Student: The site on this target, a pyridoxamine 5'-phosphate oxidase N-terminal domain-containing protein, is a surface of strands and loops where nonpolar side chains lie among charged and polar ones. How does a helical minibinder cover the greasy parts without stranding a polar group away from water?

The target sequence is: MTWKSNFEKGKEVVLATSSKDNIPNANIVISLGFVDDKLLVADCQMNNTIKNLKENQNICVVGGYFRIKGKVEIYSSGKYFDLCVKDNSDYKVNNAILITINDIFDLDKITSVE

The 65-residue starting binder is: SRRRRILREILRDALFVFESRGLNRSAAQQAFEFAARQLRAEGASPEDSKSVLAELAVEMRRMAS

Folding the sequences together gives this model.
């Protein structure tokens, strides 16, 4: 699965978000991989990204040259939160962010077509 | 169109920020912050903003590879 390897645990990915008032943000995080076929990332010290996601659950994630569009669920306790805490033992984890993938785009092909 | 040109200029300027700040993770974050401020100032839609930021991420990866 070529596209999925760019989002596996340990890979750097970019989260692109926007608030309900069109305040955009992007930041780099380390993926915790796929859990229950959804992408998991930890919120250790997010600011604008977590604010945006609480108002607008739609997210764009870039891994390698792939862009995925998805919707987030945010947890401050429970299974996904505990997984984030386990994998980030040296940091305070504020939230788990679980991303359901709706669309996948190969941005390298889109760029090459131009 | 004028809108498409403005978005391309934001991308170009953000890539310049990335390059001038050392092509590293800190430079990438500064480029994202720059692009986000310009997108907000221009009133870009949520979809345009996410698209420009995603394209920026890909182009910075190309430059650093």
């Amino acid at each position: 699965m070529t596209w999925k390897s760019n989002f596996e645990k340990g890979k750097e990915v970019v989260l692109a978000t926007s608030s309900k008032d069109n305040i955009p943000n992007a930041n780099i995080v380390i993926s915790l991989g796929f859990v229950d076929d959804k992408l998991l990332v930890a919120d250790c010290q997010m600011n604008n990204t977590i604010k945006n996601l609480k108002e607008n659950q739609n997210i764009c994630v870039v891994g390698g040259y792939f862009r995925i569009k998805g919707k987030v669920e945010i947890y401050s306790s429970g299974k996904y939160f505990d997984l984030c805490v386990k994998d980030n033992s040296d940091y305070k984890v504020n939230n788990a962010i679980l991303i359901t993938i709706n669309d996948i785009f190969d941005l390298d092909k889109i760029t090459s077509v131009e | 169109s004028r809108r498409r040109r403005i978005l391309r200029e934001i991308l170009r300027d953000a890539l310049f920020v990335f390059e001038s700040r050392g092509l590293n993770r800190s430079a990438a974050q500064q480029a994202f912050e720059f692009a986000a401020r310009q997108l907000r100032a221009e009133g870009a839609s949520p979809e345009d903003s996410k698209s420009v930021l995603a394209e920026l991420a890909v182009e910075m990866r190309r430059m650093a590879s």

Tutor: We can compare substitutions step by step, each time against the parent sequence, meaning the best binder so far. All the structures and outcomes here are computed predictions, with no experiment behind them.

Student: Take P46H+E47Q. In binder helix 3, P46 rests against target N22, and E47 forms a salt bridge with target K69.

Tutor: Predicted binding is much weaker, so the parent sequence stays. The variant cannot be placed reliably on the target, leaving its contacts unknown. Losing a rigid proline or a charge pair could matter, but their effects cannot be separated.

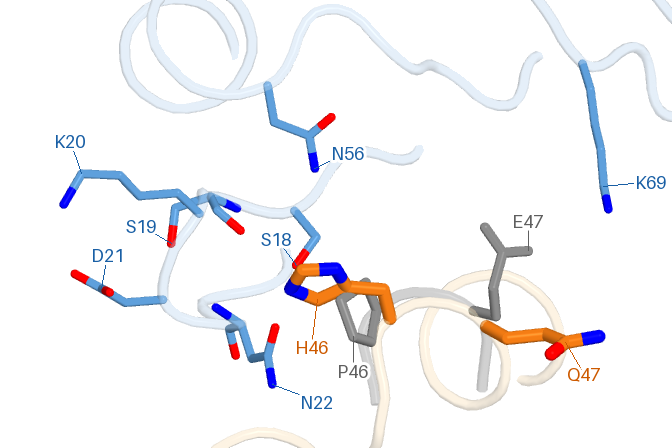
P46H+E47Q is overlaid on the parent's pose near target N22 and K69, with old side chains gray, new ones orange and target residues blue. Throughout, dashed lines are the polar contacts of just the one model drawn; the discussion ignores those that don't recur across predictions.

Student: What about E33D? Binder E33, in helix 2, has no lasting contact with the target.

Tutor: This is expected to be a much stronger binder, and it becomes the parent sequence. D33 has no steady partner on the target either. Elsewhere, binder L53 gains contact with target A16 and binder L39 leaves target P24, but these shifts do not explain so large a gain.

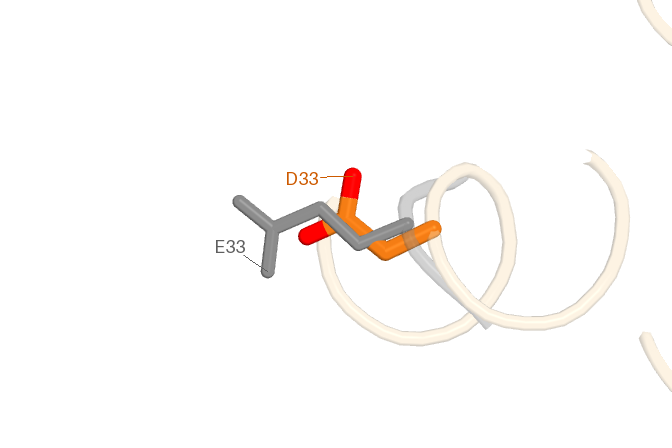
E33D is shown with no target residue near enough to draw.

Student: Next is A44S+S51D. Binder A44, in a loop, grazes target N22, while S51 in helix 3 just reaches target R67.

Tutor: Predicted binding is stronger, and both substitutions are carried forward. S44 still only brushes N22, whereas D51 forms salt bridges with target R67 and K69. A carboxylate between two positive side chains is a plausible reason, although this step does not isolate it.

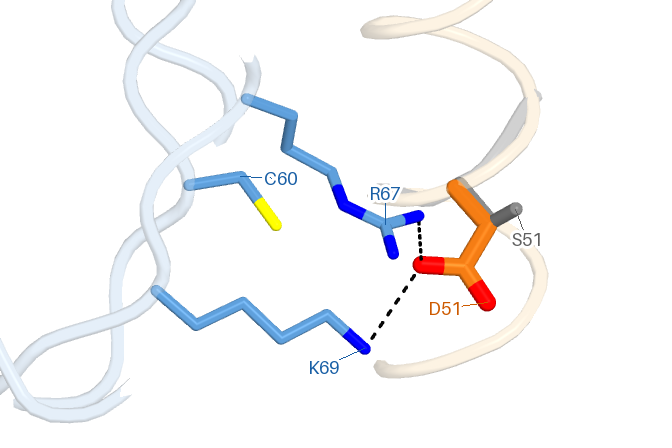
S51D is shown with target C60, R67 and K69.

Student: S44A+K50F restores the loop alanine beside target N22. Binder K50, in helix 3, lies against target A16, T17 and C60 and hydrogen bonds to the backbone of N58.

Tutor: The pair gives stronger predicted binding and makes the new parent sequence. A44 hardly meets N22. F50 gives up the hydrogen bond but covers target A16, T17, N58, I59 and C60, and binder P46 picks up target S18. A flat ring probably suits this partly nonpolar strand surface, though the restored alanine may contribute.

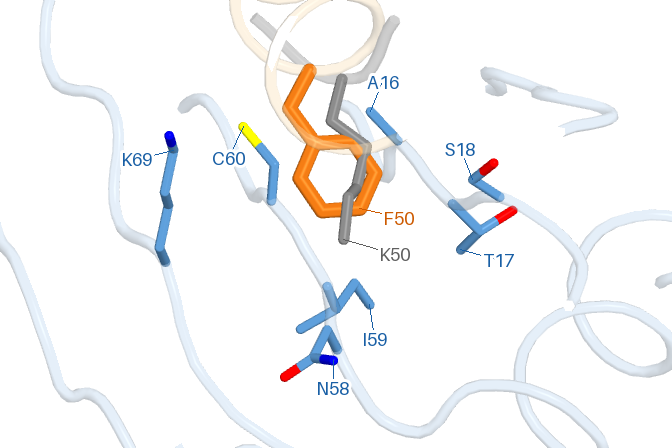
K50F is shown among target A16, T17, N58, I59 and C60.

Student: What does A57N do? Binder A57, in helix 3, sits against target V14 and V62.

Tutor: It makes predicted binding much weaker and is not kept. N57 meets the same valines, whose side chains cannot hydrogen bond to its amide. The likely cost is burying a larger, polar group where a methyl fits.

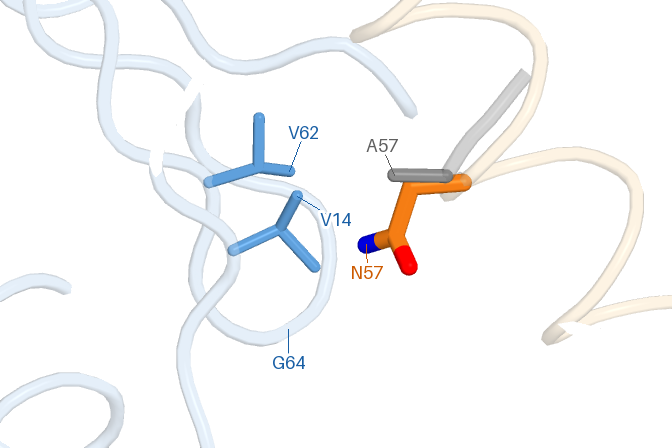
A57N is shown with target V14, V62 and G64.

Student: And S49H+R62I, both in helix 3? Binder S49 touches target P24. Binder R62 leans on target Y65, hydrogen bonds to the backbone of L107 and forms a salt bridge with D108.

Tutor: A much weaker binder is expected, so neither stays. H49 hydrogen bonds to target S18 and touches N22 and P24, while I62 retains only Y65. Binder L39, P46 and D51 lose their links to target P24, S18 and K69, respectively. Either the missing arginine interactions or crowding by histidine could be responsible.

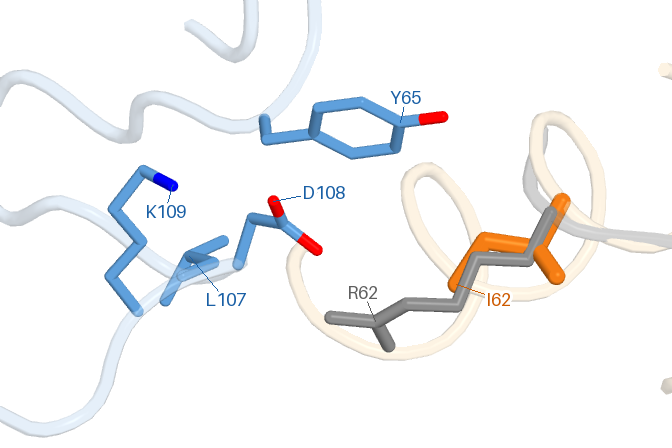
R62I is shown with target Y65, L107, D108 and K109.

Student: Consider F50E+R61Q. Binder F50 covers the target patch around A16 and C60. Binder R61, in helix 3, contacts target G64 and Y65 and hydrogen bonds to the G64 backbone.

Tutor: Predicted binding is weaker, and the parent sequence stands. Q61 keeps the G64 interactions but loses Y65. E50 still touches C60 and forms salt bridges with target R67 and K69, but leaves the rest of the patch, and binder D51 loses K69. The new charge pairs may not repay the lost packing, though either substitution could be at fault.

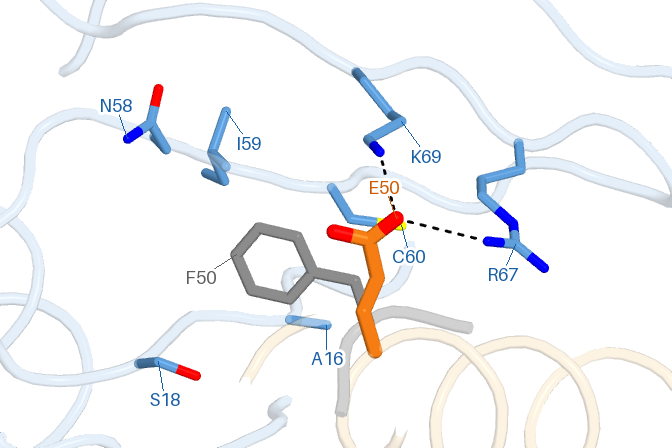
F50E is shown with target A16, C60, R67 and K69.

Student: How does E47D fare? In the current parent sequence, binder E47 only skims target K69.

Tutor: Predicted binding is essentially unchanged, and E47 stays. D47 does form a salt bridge with K69. Perhaps it gains little because both charges already interact well with water.

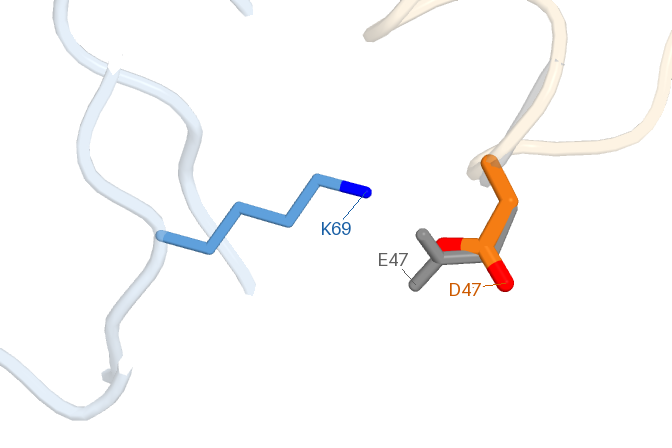
E47D is shown beside target K69.

Student: Now F32V. Binder F32, in helix 2, spans target V14, A26 and I28.

Tutor: This variant is expected to be a much weaker binder and is set aside. V32 reaches only A26. Binder Q29 gains a hydrogen bond to the backbone of target I28, and binder L39 loses target P24. Valine is nonpolar too, but it seems too short to cover this patch.

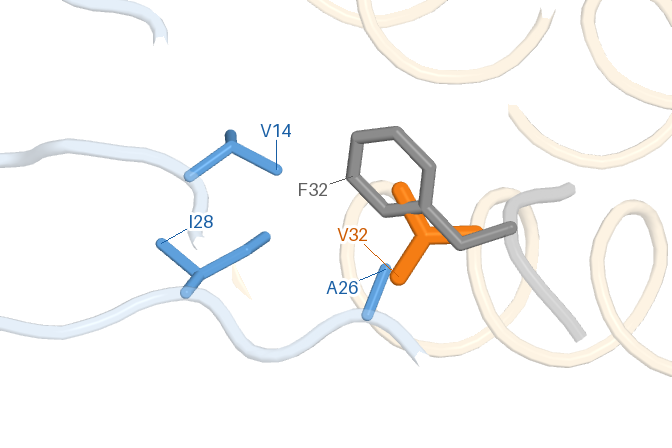
F32V is shown with target V14, A26 and I28.

Student: What about F50E alone, replacing the ring that lies over target A16, T17, N58, I59 and C60?

Tutor: Predicted binding is weaker, so F50 remains. E50 again keeps C60 and pairs with target R67 and K69, while binder D51 loses K69 and binder L39 and P46 lose target P24 and S18. The glutamate is therefore enough to cause a predicted loss, probably by uncovering the patch and competing with D51.

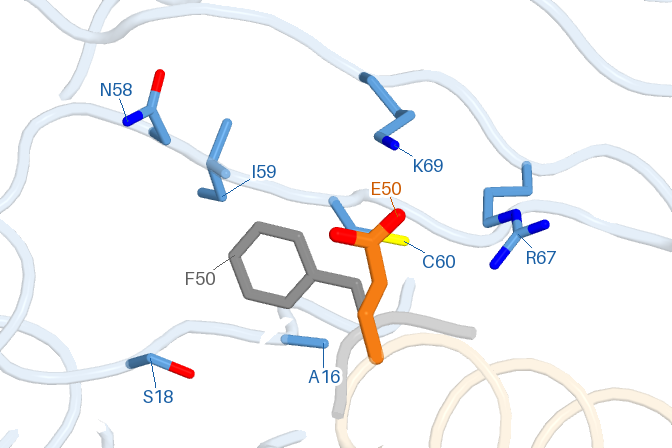
F50E is shown near target N58, I59, C60, R67 and K69.

Student: A28W puts a large ring in helix 2, where binder A28 scarcely reaches target I28. What follows?

Tutor: It is expected to bind about as well as the parent sequence, which is retained. W28 settles against target I28, but binder F32 loses its contact with that residue. One contact apparently just replaces another.

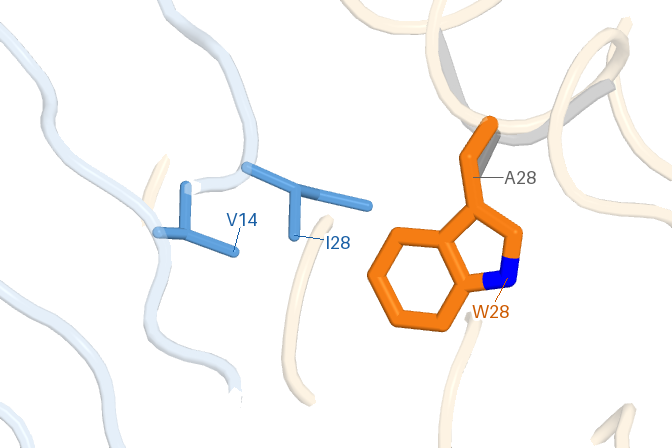
A28W is shown with target V14 and I28.

Student: And F50H, at the binder phenylalanine covering target A16, C60 and their neighbors?

Tutor: There is little change in predicted binding, and F50 is kept. H50 lies on target A16, T17 and C60 and hydrogen bonds to S18, although the binder's L39 and D51 lose target P24 and K69. Since histidine holds level and glutamate does not, a flat ring may matter more here than being strictly nonpolar.

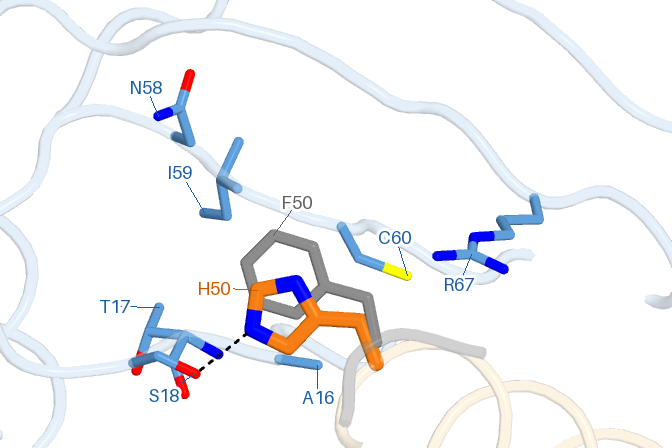
F50H is shown with target A16, T17, S18 and C60.

Student: Next comes A36M+R40L in helix 2. Binder A36 touches target P24, and R40 lies along target I23.

Tutor: Together they weaken predicted binding and are dropped. M36 extends over target P24, N25 and A26, and L40 keeps I23. However, binder Q29 loses its hydrogen bond to the target A26 backbone and its contact with N27, and binder L39 leaves P24. Methionine may displace its neighbors, but removing the arginine could also count.

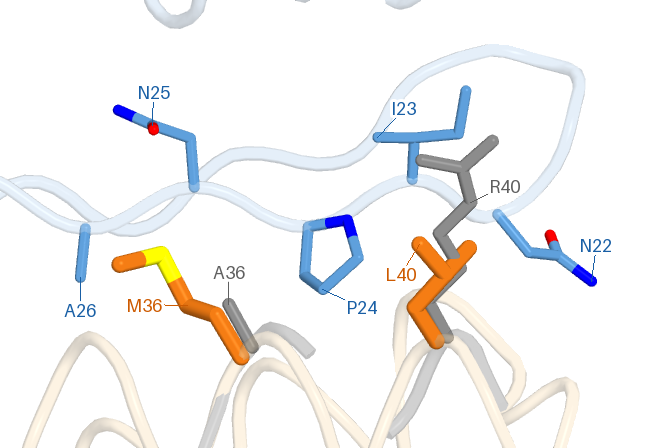
A36M+R40L is shown along target I23, P24, N25 and A26.

Student: What of F32Y+L53F? Binder F32 covers target V14, A26 and I28, and L53 in helix 3 meets target A16 and A26.

Tutor: The expected result is a weaker binder, so the parent sequence holds. Y32 keeps the same partners, and F53 adds target P24 and N25. Yet binder L39 and S49 lose P24, and binder A57 loses target V14. Extra bulk may lift neighboring residues away, or the tyrosine hydroxyl may be costly to bury.

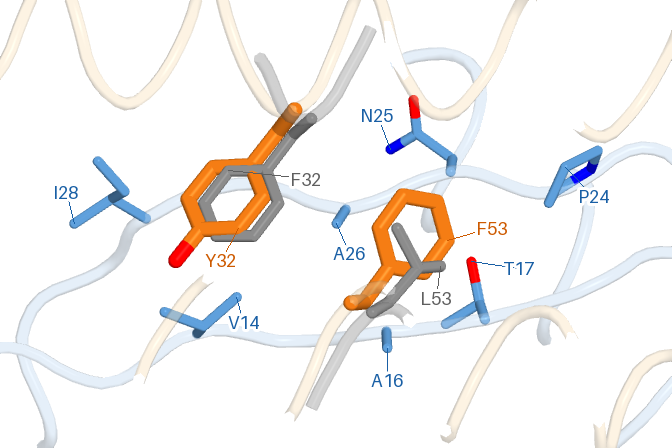
F32Y+L53F is shown with target V14, A16, P24, N25, A26 and I28.

Student: How about A54E+R62H? Binder A54, in helix 3, touches target R67, and R62 engages target Y65, L107 and D108.

Tutor: Predicted binding is far weaker, and neither is adopted. E54 contacts target C60 and L107 and forms a salt bridge with R67, which binder D51 loses. H62 touches and hydrogen bonds to Y65 but lets go of L107 and D108. The variant seems to trade one salt bridge while forfeiting another, though the blame cannot be divided.

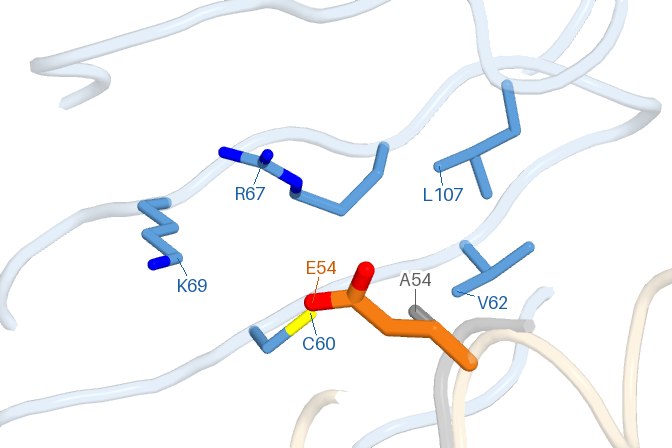
A54E is shown with target C60, V62, R67, K69 and L107.

Student: What happens with R61H? Binder R61 lies against target G64 and Y65, with a hydrogen bond to the G64 backbone.

Tutor: Predicted binding stays about level, and R61 remains. H61 touches both residues without the hydrogen bond, which suggests that this bond adds little.

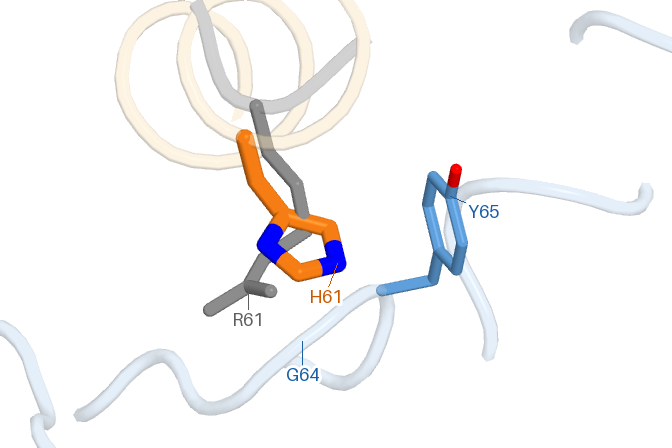
R61H is shown with target G64 and Y65.

Student: And R8F+F50E? Binder R8, in helix 1, makes no persistent target contact, while F50 covers the patch around target A16 and C60.

Tutor: This is expected to be a weaker binder and is not carried forward. F8 finds no steady partner on the target. E50 again turns to target R67 and K69 as binder D51 loses K69. The result resembles F50E alone, so R8F is not needed to explain it.

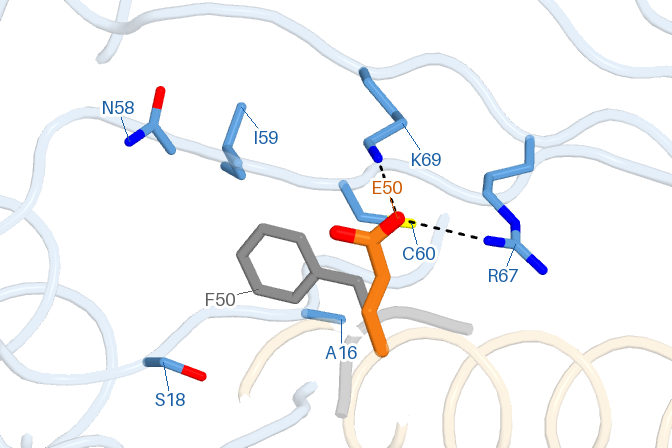
F50E is shown amid target A16, S18, C60, R67 and K69.

Student: Which sequence ranks best overall?

Tutor: The one from the fourth step, which differs from the start by E33D+K50F+S51D, with position 44 back to alanine. Its predicted binding is much stronger than that of the start, and its interface is modelled with confidence.

Its sequence is: SRRRRILREILRDALFVFESRGLNRSAAQQAFDFAARQLRAEGASPEDSFDVLAELAVEMRRMAS

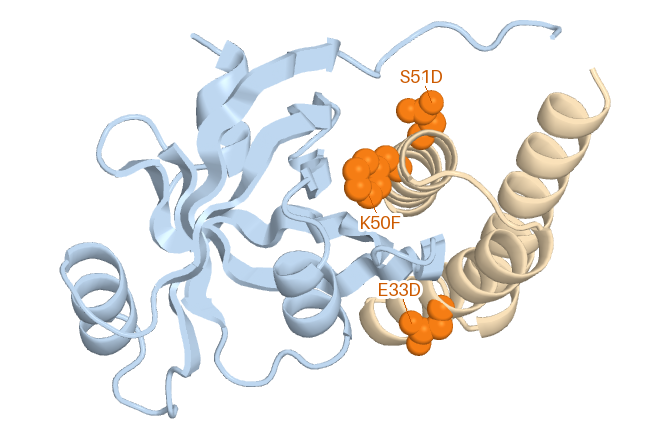
The whole complex is shown with the target pale blue, the binder pale orange and the side chains of E33D+K50F+S51D as orange spheres.

Student: So what does this target want from a binder?

Tutor: The predictions favor close packing by helices 2 and 3. The clearest cases are a large nonpolar side chain at binder position 32, over target V14, A26 and I28, a small nonpolar one at 57, against target V14 and V62, and a ring at 50, either phenylalanine or histidine. They also favor aspartate at 33, for reasons the contacts do not reveal.

On the less certain evidence of paired substitutions, they favor binder D51 facing target R67 and K69, binder R62 reaching target L107 and D108, and P46 followed by an acidic residue. Binder positions 28 and 61 tolerate the single substitutions tried.

The predictions argue against shrinking F32, putting an amide at 57 or placing an acid at 50, and more tentatively against enlarging binder residues 36, 49, 53 or 54. An added contact tends to bring no predicted gain when it costs a neighbor its own.